A nanobody against a PqqD family protein

Let us begin with the surface that the binder covers. Our target is a PqqD family protein from Actinomycetes, and the site combines a short strand, a group of helices and the loops that connect them. The binder is a nanobody of 123 residues. Everything I say about binding rests on computed assessments of predicted structures, and nothing is measured.

Here is the target: MSLLQLGNDAILDTTDGVGIILDTREGVYFQLNPTATLMVQTAMTCETEAEALRQLEQRIDASPEQLRAGLTKLIGQLTEHRLLARTDAAR

And here is the starting nanobody: QVQLQESGGGLVQAGGSLRLSCTTSGFTFGLFGISWFRQAPGEEREFVGAIDLYRGSTDYADSVKGRFTISRDNAKNTFYLQMNSLKTEDTAVYYCAAKDLIPRVGSDPYDYWGQGTQVTVSS

This is the structural model for those sequences.
Amino acid sequence: MSLLQLGNDAILDTTDGVGIILDTREGVYFQLNPTATLMVQTAMTCETEAEALRQLEQRIDASPEQLRAGLTKLIGQLTEHRLLARTDAAR
Amino acid sequence: QVQLQESGGGLVQAGGSLRLSCTTSGFTFGLFGISWFRQAPGEEREFVGAIDLYRGSTDYADSVKGRFTISRDNAKNTFYLQMNSLKTEDTAVYYCAAKDLIPRVGSDPYDYWGQGTQVTVSS
């Protein structure tokens, strides 16, 4: 449904304005930089990349191309750390 | 891939001014923010200041506060360190550095570093 979904064992905490993802399976933490925190929060509430990019442009002084590249890189890093929900196998 | 390159270093008299540049490349320019560090011979690398891009906020070490200013030019993919009222104690190699979106864990969370530029302040 949303553009970004955390896996069942990943918990996002933004209480102090700095995003932290707790990996409860491995018992480790991942700190997000301020841009990454906003990107995760935005992508978890948006259904499409286009919607997420429009919201990010309102808050980050960066071009749409930079924001798209950053979002792609972020999703790749989250995937590498196994923090995202499994993708739909029906592809 | 992000690449950083410092320039603008040189020799300047105490009380003078110098502007350093940190030119960034790659499609993710600006998403990381930039921190400036310096290292004098035989000393540990020291934080100088940083700029955060989603709010434009800056932070500075006490030793440079009020004298150094970090700014940004998006059109040139460049960050600047304006250094005013320079002192001989400011003599060092200056580096720009950036954290990744998910920084590496440990004592050095900065994933990208420039090669450094020498600043020498003579009395």
């Amino acid at each position: 449904m949303s553009l970004l979904q955390l896996g069942n064992d990943a918990i996002l905490d933004t209480t102090d304005g700095v995003g932290i993802i707790l990996d409860t399976r491995e018992g480790v933490y991942f700190q997000l930089n301020p841009t990454a925190t906003l990107m995760v929060q935005t992508a978890m509430t948006c259904e499409t990349e286009a919607e997420a990019l429009r919201q990010l442009e309102q808050r980050i002084d960066a071009s749409p191309e930079q924001l798209r590249a950053g979002l792609t890189k972020l999703i790749g890093q989250l995937t590498e750390h196994r923090l995202l929900a499994r993708t739909d196998a029906a592809r | 891939q992000v690449q950083l390159q410092e320039s603008g270093g040189g020799l300047v008299q105490a009380g003078g001014s110098l502007r350093l540049s940190c030119t960034t490349s790659g499609f993710t320019f600006g998403l990381f923010g930039i921190s400036w560090f310096r290292q004098a011979p035989g000393e540990e690398r020291e934080f100088v200041g940083a700029i955060d891009l989603y709010r434009g906020s800056t932070d500075y070490a006490d030793s440079v506060k009020g004298r150094f200013t970090i700014s940004r030019d998006n059109a040139k993919n460049t960050f600047y360190l304006q250094m005013n009222s320079l002192k001989t104690e400011d003599t060092a190699v200056y580096y720009c550095a950036a954290k990744d979106l998910i920084p590496r864990v440990g004592s050095d969370p900065y994933d990208y570093w420039g090669q450094g530029t020498q600043v020498t302040v003579s009395s």

Numbering runs sequentially along each chain, with no antibody scheme. At the start, the binder's CDR1 loop lies against the helices, CDR2 touches target P34, and the framework reaches target D61. In CDR3, D100 pairs with target K73, while L101 and I102 rest among largely nonpolar side chains. We compare each mutant with the baseline, meaning the best design so far.

1. We start in CDR3 with D100→Y, and the model reports greatly impaired binding. The aspartate forms a salt bridge with target K73, a hydrogen bond to target Q77 and a backbone hydrogen bond to target N33. With tyrosine, the binder cannot be placed reliably. I infer that a bulky, neutral ring is a poor replacement for a small acid beside that lysine. We keep D100.

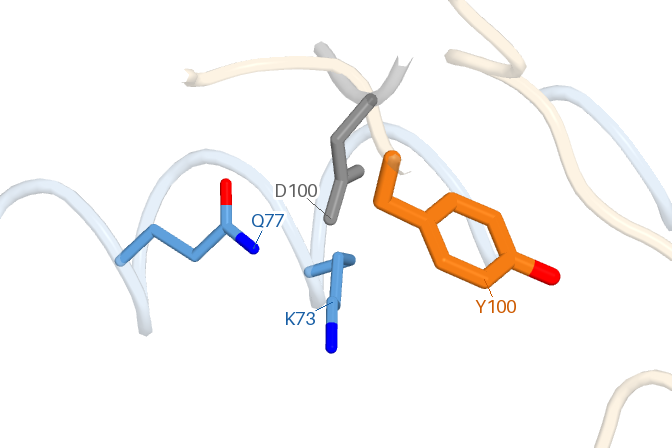
Binder D100→Y beside target K73 and Q77, with the old side chain in gray, the new one in orange and target residues in blue. Each close-up shows one of several predicted models, with close polar atoms joined by dashes; some don't hold up in repeat predictions, and the text doesn't count them.

2. It seems from the prediction that D100→M, placed in the baseline, is unfavorable to binding. Methionine is flexible, but it cannot reproduce the aspartate's polar bonds to target K73 and Q77, and again no dependable arrangement emerges. Both replacements remove the negative charge, which is plausibly their shared problem. The baseline stands.

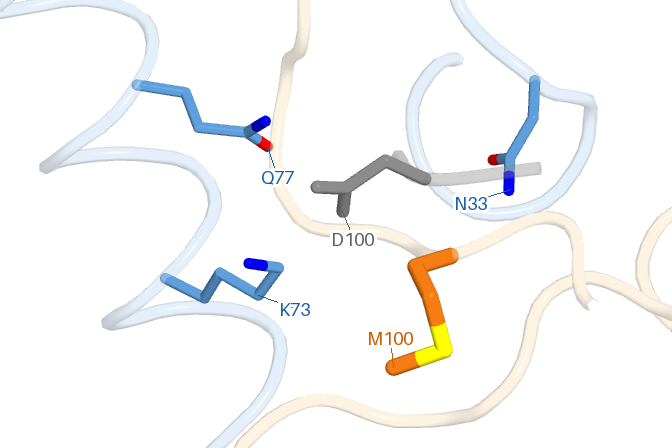
Binder D100→M, laid onto the earlier design's pose, with target N33, K73 and Q77.

3. Relative to the baseline, P103→Y in CDR3 makes the nanobody a better predicted binder. Proline only grazes target Q31 and N33. Tyrosine lies against target Q31 and hydrogen-bonds to it, including backbone to backbone. Further along, binder R104 meets target F30, and binder V105 pairs its backbone with target Y29. Meanwhile, binder D100 loses its bond to target N33, and binder L101 leaves target T35 and G70. Proline has no backbone NH to donate, so removing it may help the loop align with the target strand, though the choice of replacement could matter too. We carry Y103 forward.

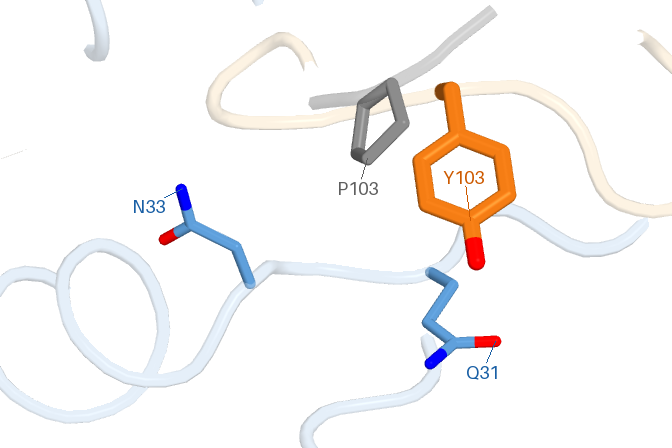
Binder P103→Y with target Q31 and N33.

4. Versus this new baseline, the CDR1 mutant F32→Y is predicted to be about as good a binder. Phenylalanine rests against target K73, whereas tyrosine hydrogen-bonds to it. Elsewhere, binder R72 and N74 give up some contact with target D61, so the gain and the losses may cancel. We stay with F32.

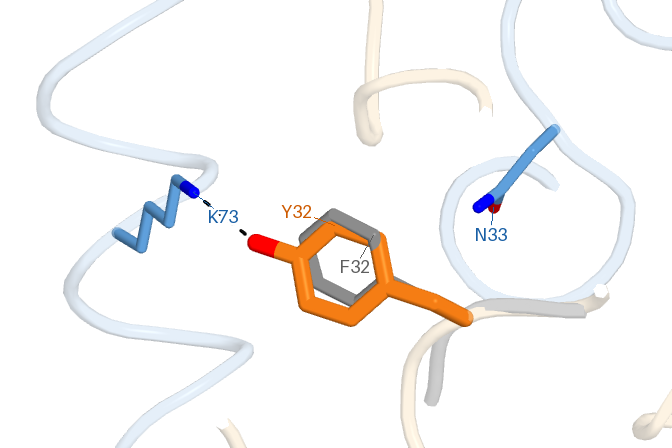
Binder F32→Y with target N33 and K73.

5. For Y112→F in CDR3, we note that the mutant is expected to bind about as tightly as the baseline. Tyrosine only brushes target K73, and phenylalanine makes no consistent contact with the target. The hydroxyl apparently contributes little in this setting, and we leave Y112 in place.

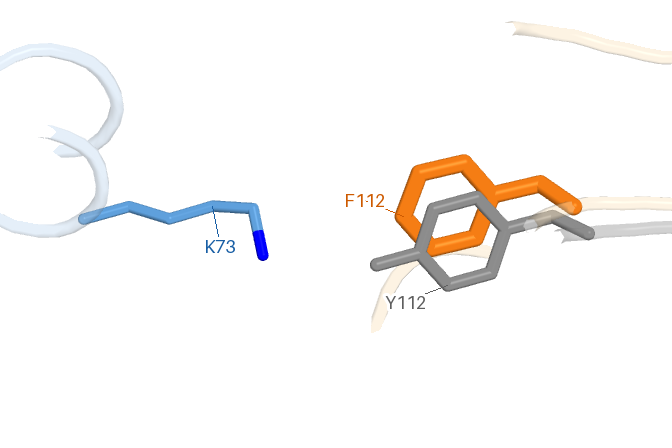
Binder Y112→F with target K73.

6. For I102→R, also in CDR3, the model gives severely impaired binding. Isoleucine nestles against target F30, L32 and Q77, where strand and helix form a largely nonpolar pocket. The arginine mutant has no trustworthy placement. A long, charged side chain would probably be costly to bury here, and I102 stays.

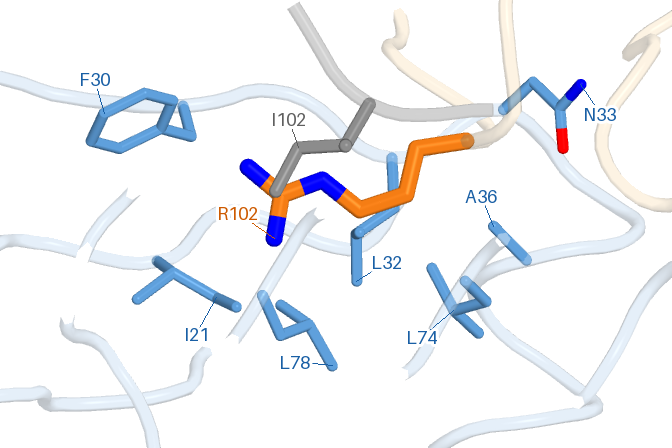
Binder I102→R, laid onto the earlier design's pose, with target residues including F30, L32, L74 and L78.

7. In the prediction, I102→L seems inconsequential for binding. Leucine keeps the contacts with target F30, L32 and Q77 and adds target L78, while binder L101 regains target G70. The pocket appears to accept different branching when size and hydrophobic character are preserved. The extra contacts bring no clear advantage, so the baseline is unchanged.

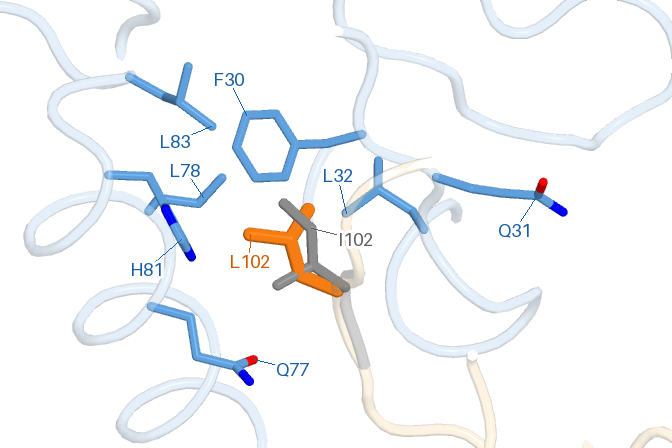
Binder I102→L with target residues including F30, L32, Q77 and L78.

8. Relative to the baseline, Y103→S leaves us with a roughly equivalent binder in the model. Serine gives up the tyrosine's other contacts with target Q31 but preserves the backbone pairing, and binder F32 loses touch with target K73. This suggests that the earlier gain at position 103 owes more to the backbone than to the aromatic ring. We retain Y103.

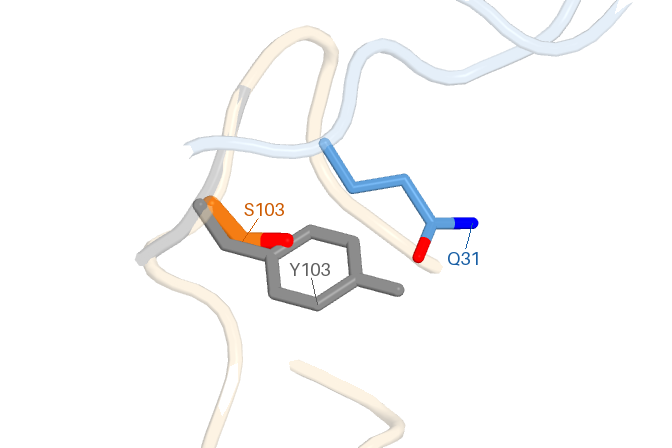
Binder Y103→S with target Q31.

9. Over in CDR2, the Y54→F mutant is probably as good a binder as the baseline, according to the computation. The ring still lies against target P34 and L38. Its contact with target R59 goes, as do the hydrogen bonds from binder N74 to target D61. Those interactions look dispensable here, and the baseline keeps Y54.

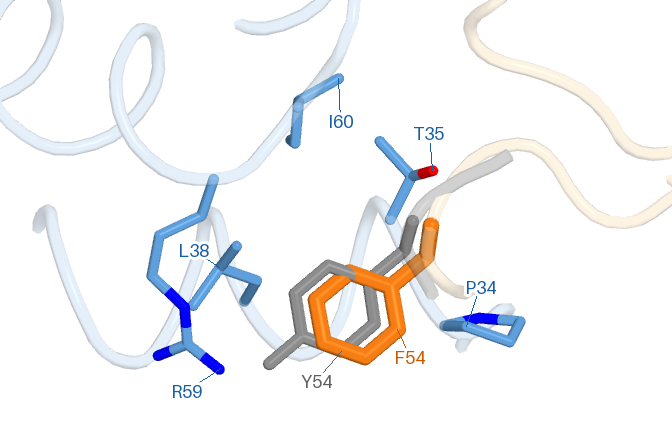
Binder Y54→F with target P34, T35, L38, R59 and I60.

10. With T28→L in CDR1, we note predicted binding about as tight as the baseline's. Threonine touches target Q66, A69 and G70, while leucine touches target A69 and K73. Binder F27 picks up target E65 and Q66, and binder F32 loses target K73. I read this as contacts being redistributed along a helix without net benefit. T28 remains.

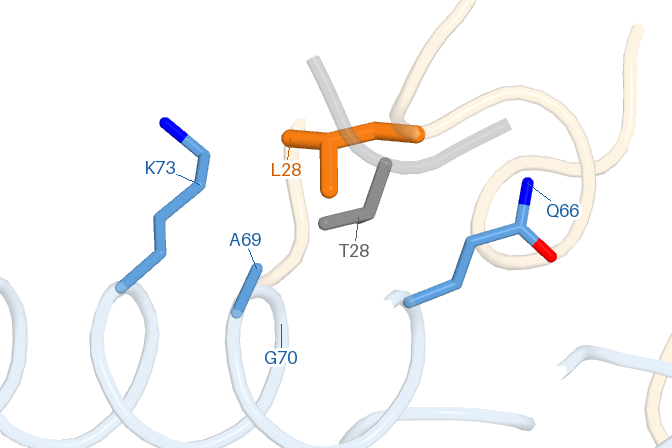
Binder T28→L with target Q66, A69, G70 and K73.

11. The model's answer for L101→P in CDR3 is improved binding. Leucine contacts target A36, K73 and L74. Proline sits against target Q77 instead and keeps the backbone hydrogen bond with target N33. Binder F29 gains contact with target Q66, and binder Y54 with target T35, while binder L31 loses its bond to T35 and the framework loses some contact with target D61. These trades do not obviously explain the result. Perhaps proline stiffens the loop in a suitable shape. P101 joins the baseline.

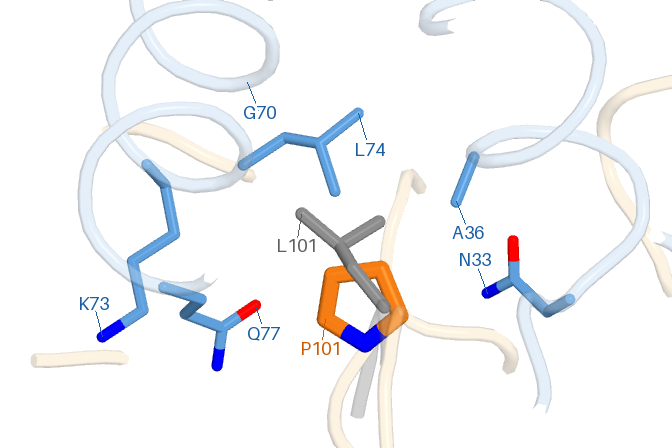
Binder L101→P with target N33, A36, G70, K73, L74 and Q77.

12. Placed in that baseline, I102→Q appears strongly unfavorable to predicted binding. Where isoleucine fits against target F30, L32 and Q77, glutamine leaves the binder's position unresolved. It is uncharged and not very different in size, so the likely difficulty is burying a polar amide among nonpolar neighbors. We keep the isoleucine.

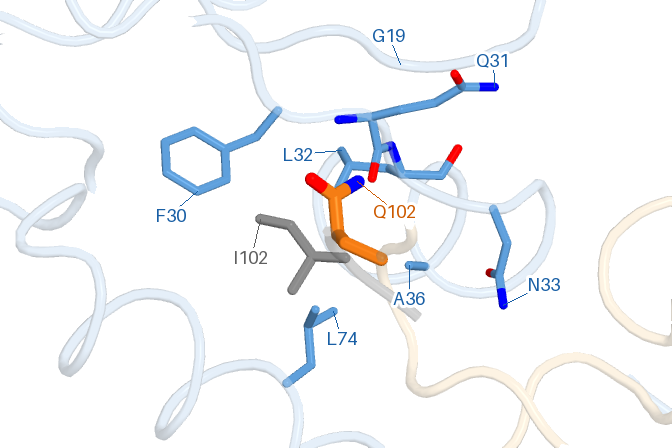
Binder I102→Q, laid onto the earlier design's pose, with target residues including F30, L32, A36 and L74.

13. Relative to the baseline, G33→D in CDR1 makes a better binder in the model. Glycine and aspartate both merely skim target N33, so direct contact does not explain it. Binder L31 gains target A36 and loses target M39, binder N74 gains a backbone hydrogen bond to target Q66, and binder T28 leaves target A69 and G70. The substitution may act indirectly, by changing how CDR1 settles. We carry D33 forward.

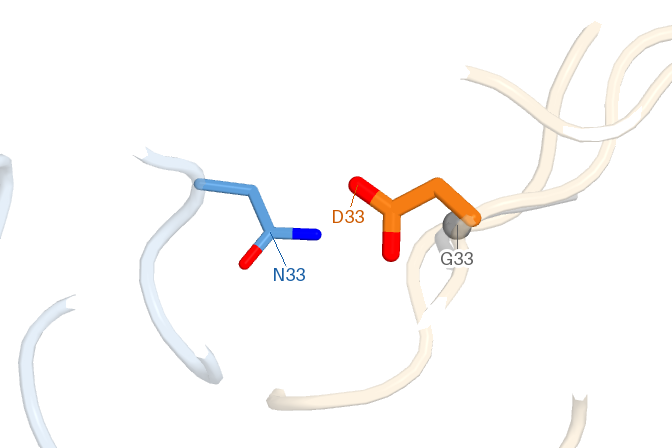
Binder G33→D with target N33.

14. Versus the updated baseline, the I102→T mutant is predicted to be much the weaker binder. Isoleucine now contacts target F30, L32, Q77, L78 and H81. Threonine hardly reaches any of them, the binder shifts, and binder F32 loses target K73. Threonine shares isoleucine's branching but is smaller and polar, so it presumably leaves the pocket poorly filled. We set it aside.

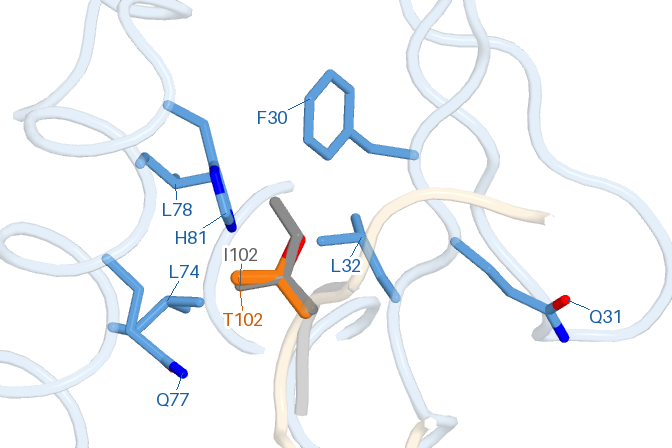
Binder I102→T with target residues including F30, L32, Q77, L78 and H81.

15. For V105→G in CDR3, we note that the mutant is expected to bind less tightly than the baseline. The backbone pairing with target Y29 survives, but valine's side-chain contacts with target Y29 and F30 disappear, and CDR1 rearranges its contacts on the helices. Lost nonpolar contact and a more flexible loop could both contribute. V105 stays.

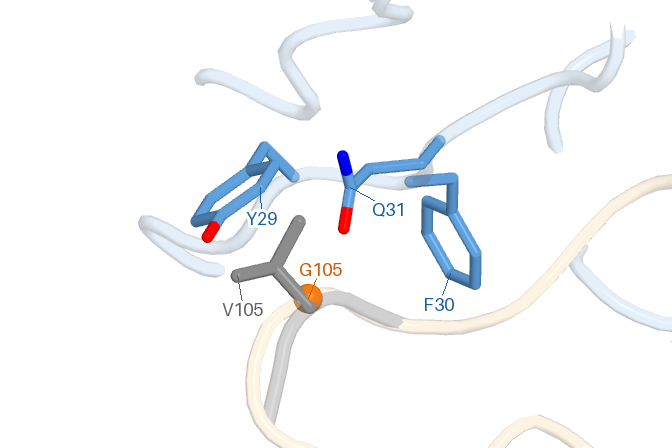
Binder V105→G with target Y29, F30 and Q31.

16. Given I102→S, the model returns heavily impaired binding. The isoleucine's seat among target F30, L32, Q77, L78 and H81 gives way to a complex too uncertain to interpret. Serine is small and polar, so the result fits our inference that this pocket needs hydrophobic bulk. The baseline holds.

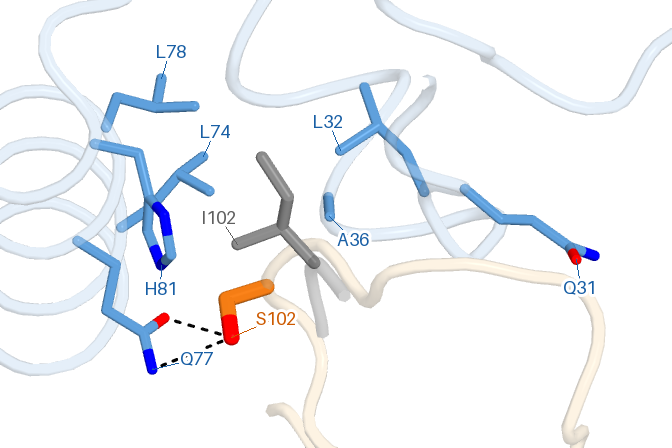
Binder I102→S with target residues including L32, L74, Q77, L78 and H81.

17. It seems that Y103→H is highly unfavorable to computed binding. Histidine keeps the backbone pairing with target Q31 but no longer lies against that residue. Binder L31 exchanges target L74 for target T35 and M39, binder D100 gains a hydrogen bond to target Q77, and binder N74 loses its bond to target Q66. Serine also gives up side-chain contact without a penalty, albeit in an earlier baseline, so the contacts do not explain a drop this large. We keep Y103.

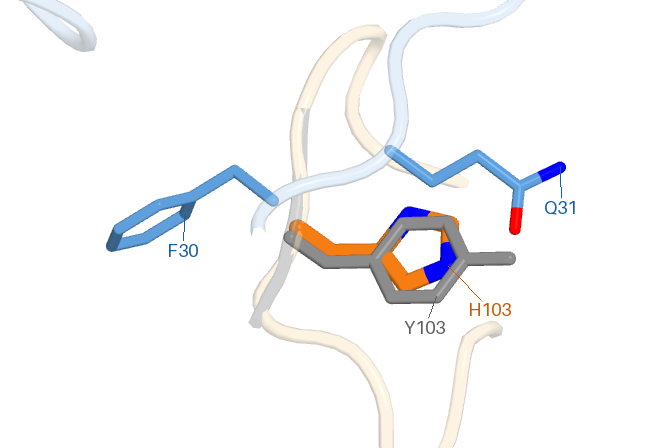
Binder Y103→H with target F30 and Q31.

18. Relative to the baseline, R104→M in CDR3 gives a predicted binder of about equal strength. Both side chains lie across target V28 and F30. The mutant adds a contact from binder Y54 to target R59 and a salt bridge from binder R72 to target D61. Arginine's hydrocarbon stem, which methionine can mimic, probably matters more here than its charge. R104 remains.

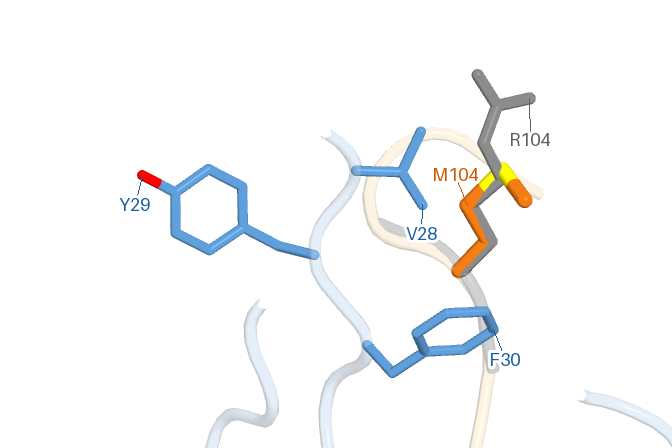
Binder R104→M with target V28, Y29 and F30.

19. Versus the baseline, the CDR1 mutant F29→L is probably the weaker binder, as modelled. Phenylalanine rests against target Q66, whereas leucine scarcely reaches it, and binder N74 loses its backbone hydrogen bond to the same residue. The larger ring may both supply contact and support the neighboring framework. We keep F29.

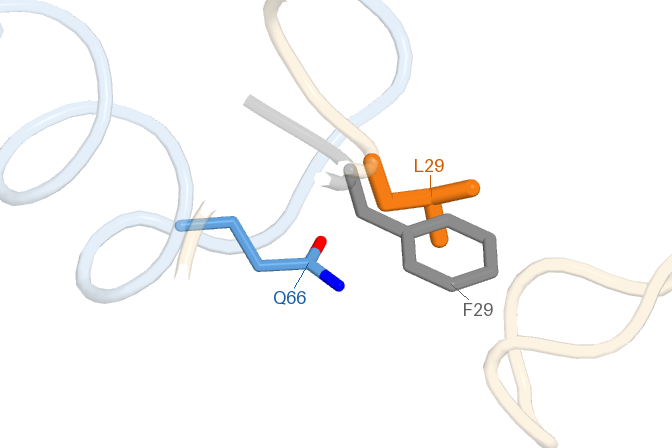
Binder F29→L with target Q66.

The best design of the series therefore carries G33→D, L101→P and P103→Y. It is predicted to bind far better than the start, and its interface is modelled with confidence.

Here is its sequence: QVQLQESGGGLVQAGGSLRLSCTTSGFTFGLFDISWFRQAPGEEREFVGAIDLYRGSTDYADSVKGRFTISRDNAKNTFYLQMNSLKTEDTAVYYCAAKDPIYRVGSDPYDYWGQGTQVTVSS

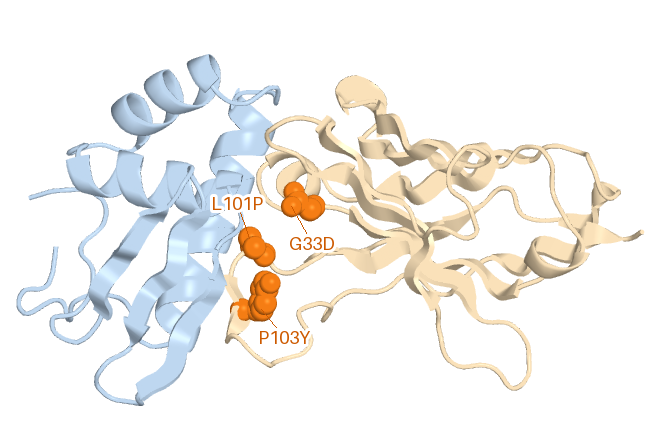
The whole final complex, with the target in pale blue, the binder in pale orange and the side chains that differ from the start as orange spheres.

So what does this target want from a binder? The predictions favor a CDR3 that runs along the target strand and the residue just beyond it, with binder positions 101, 103 and 105 pairing their backbones with target N33, Q31 and Y29. The clearest side-chain preference is at binder 102, where isoleucine or leucine fills the pocket by target F30 and L32. Around it, they favor proline over leucine at 101, tyrosine at 103, where serine does about as well in an earlier baseline, and valine at 105. Arginine and methionine both serve at 104.

On the helical side, the predictions favor phenylalanine at binder 29 and aspartate at binder 33, the latter apparently acting indirectly. Aspartate is also preferred at binder 100 in the starting design, although its salt bridge is not among the main contacts of the final one. The substitutions tried at binder 28, 32, 54 and 112 make little difference.

What the predictions advise against in the binder is a polar or charged side chain at 102, a bulky neutral one at 100, proline or histidine at 103, and trimming 105 to glycine or 29 to leucine.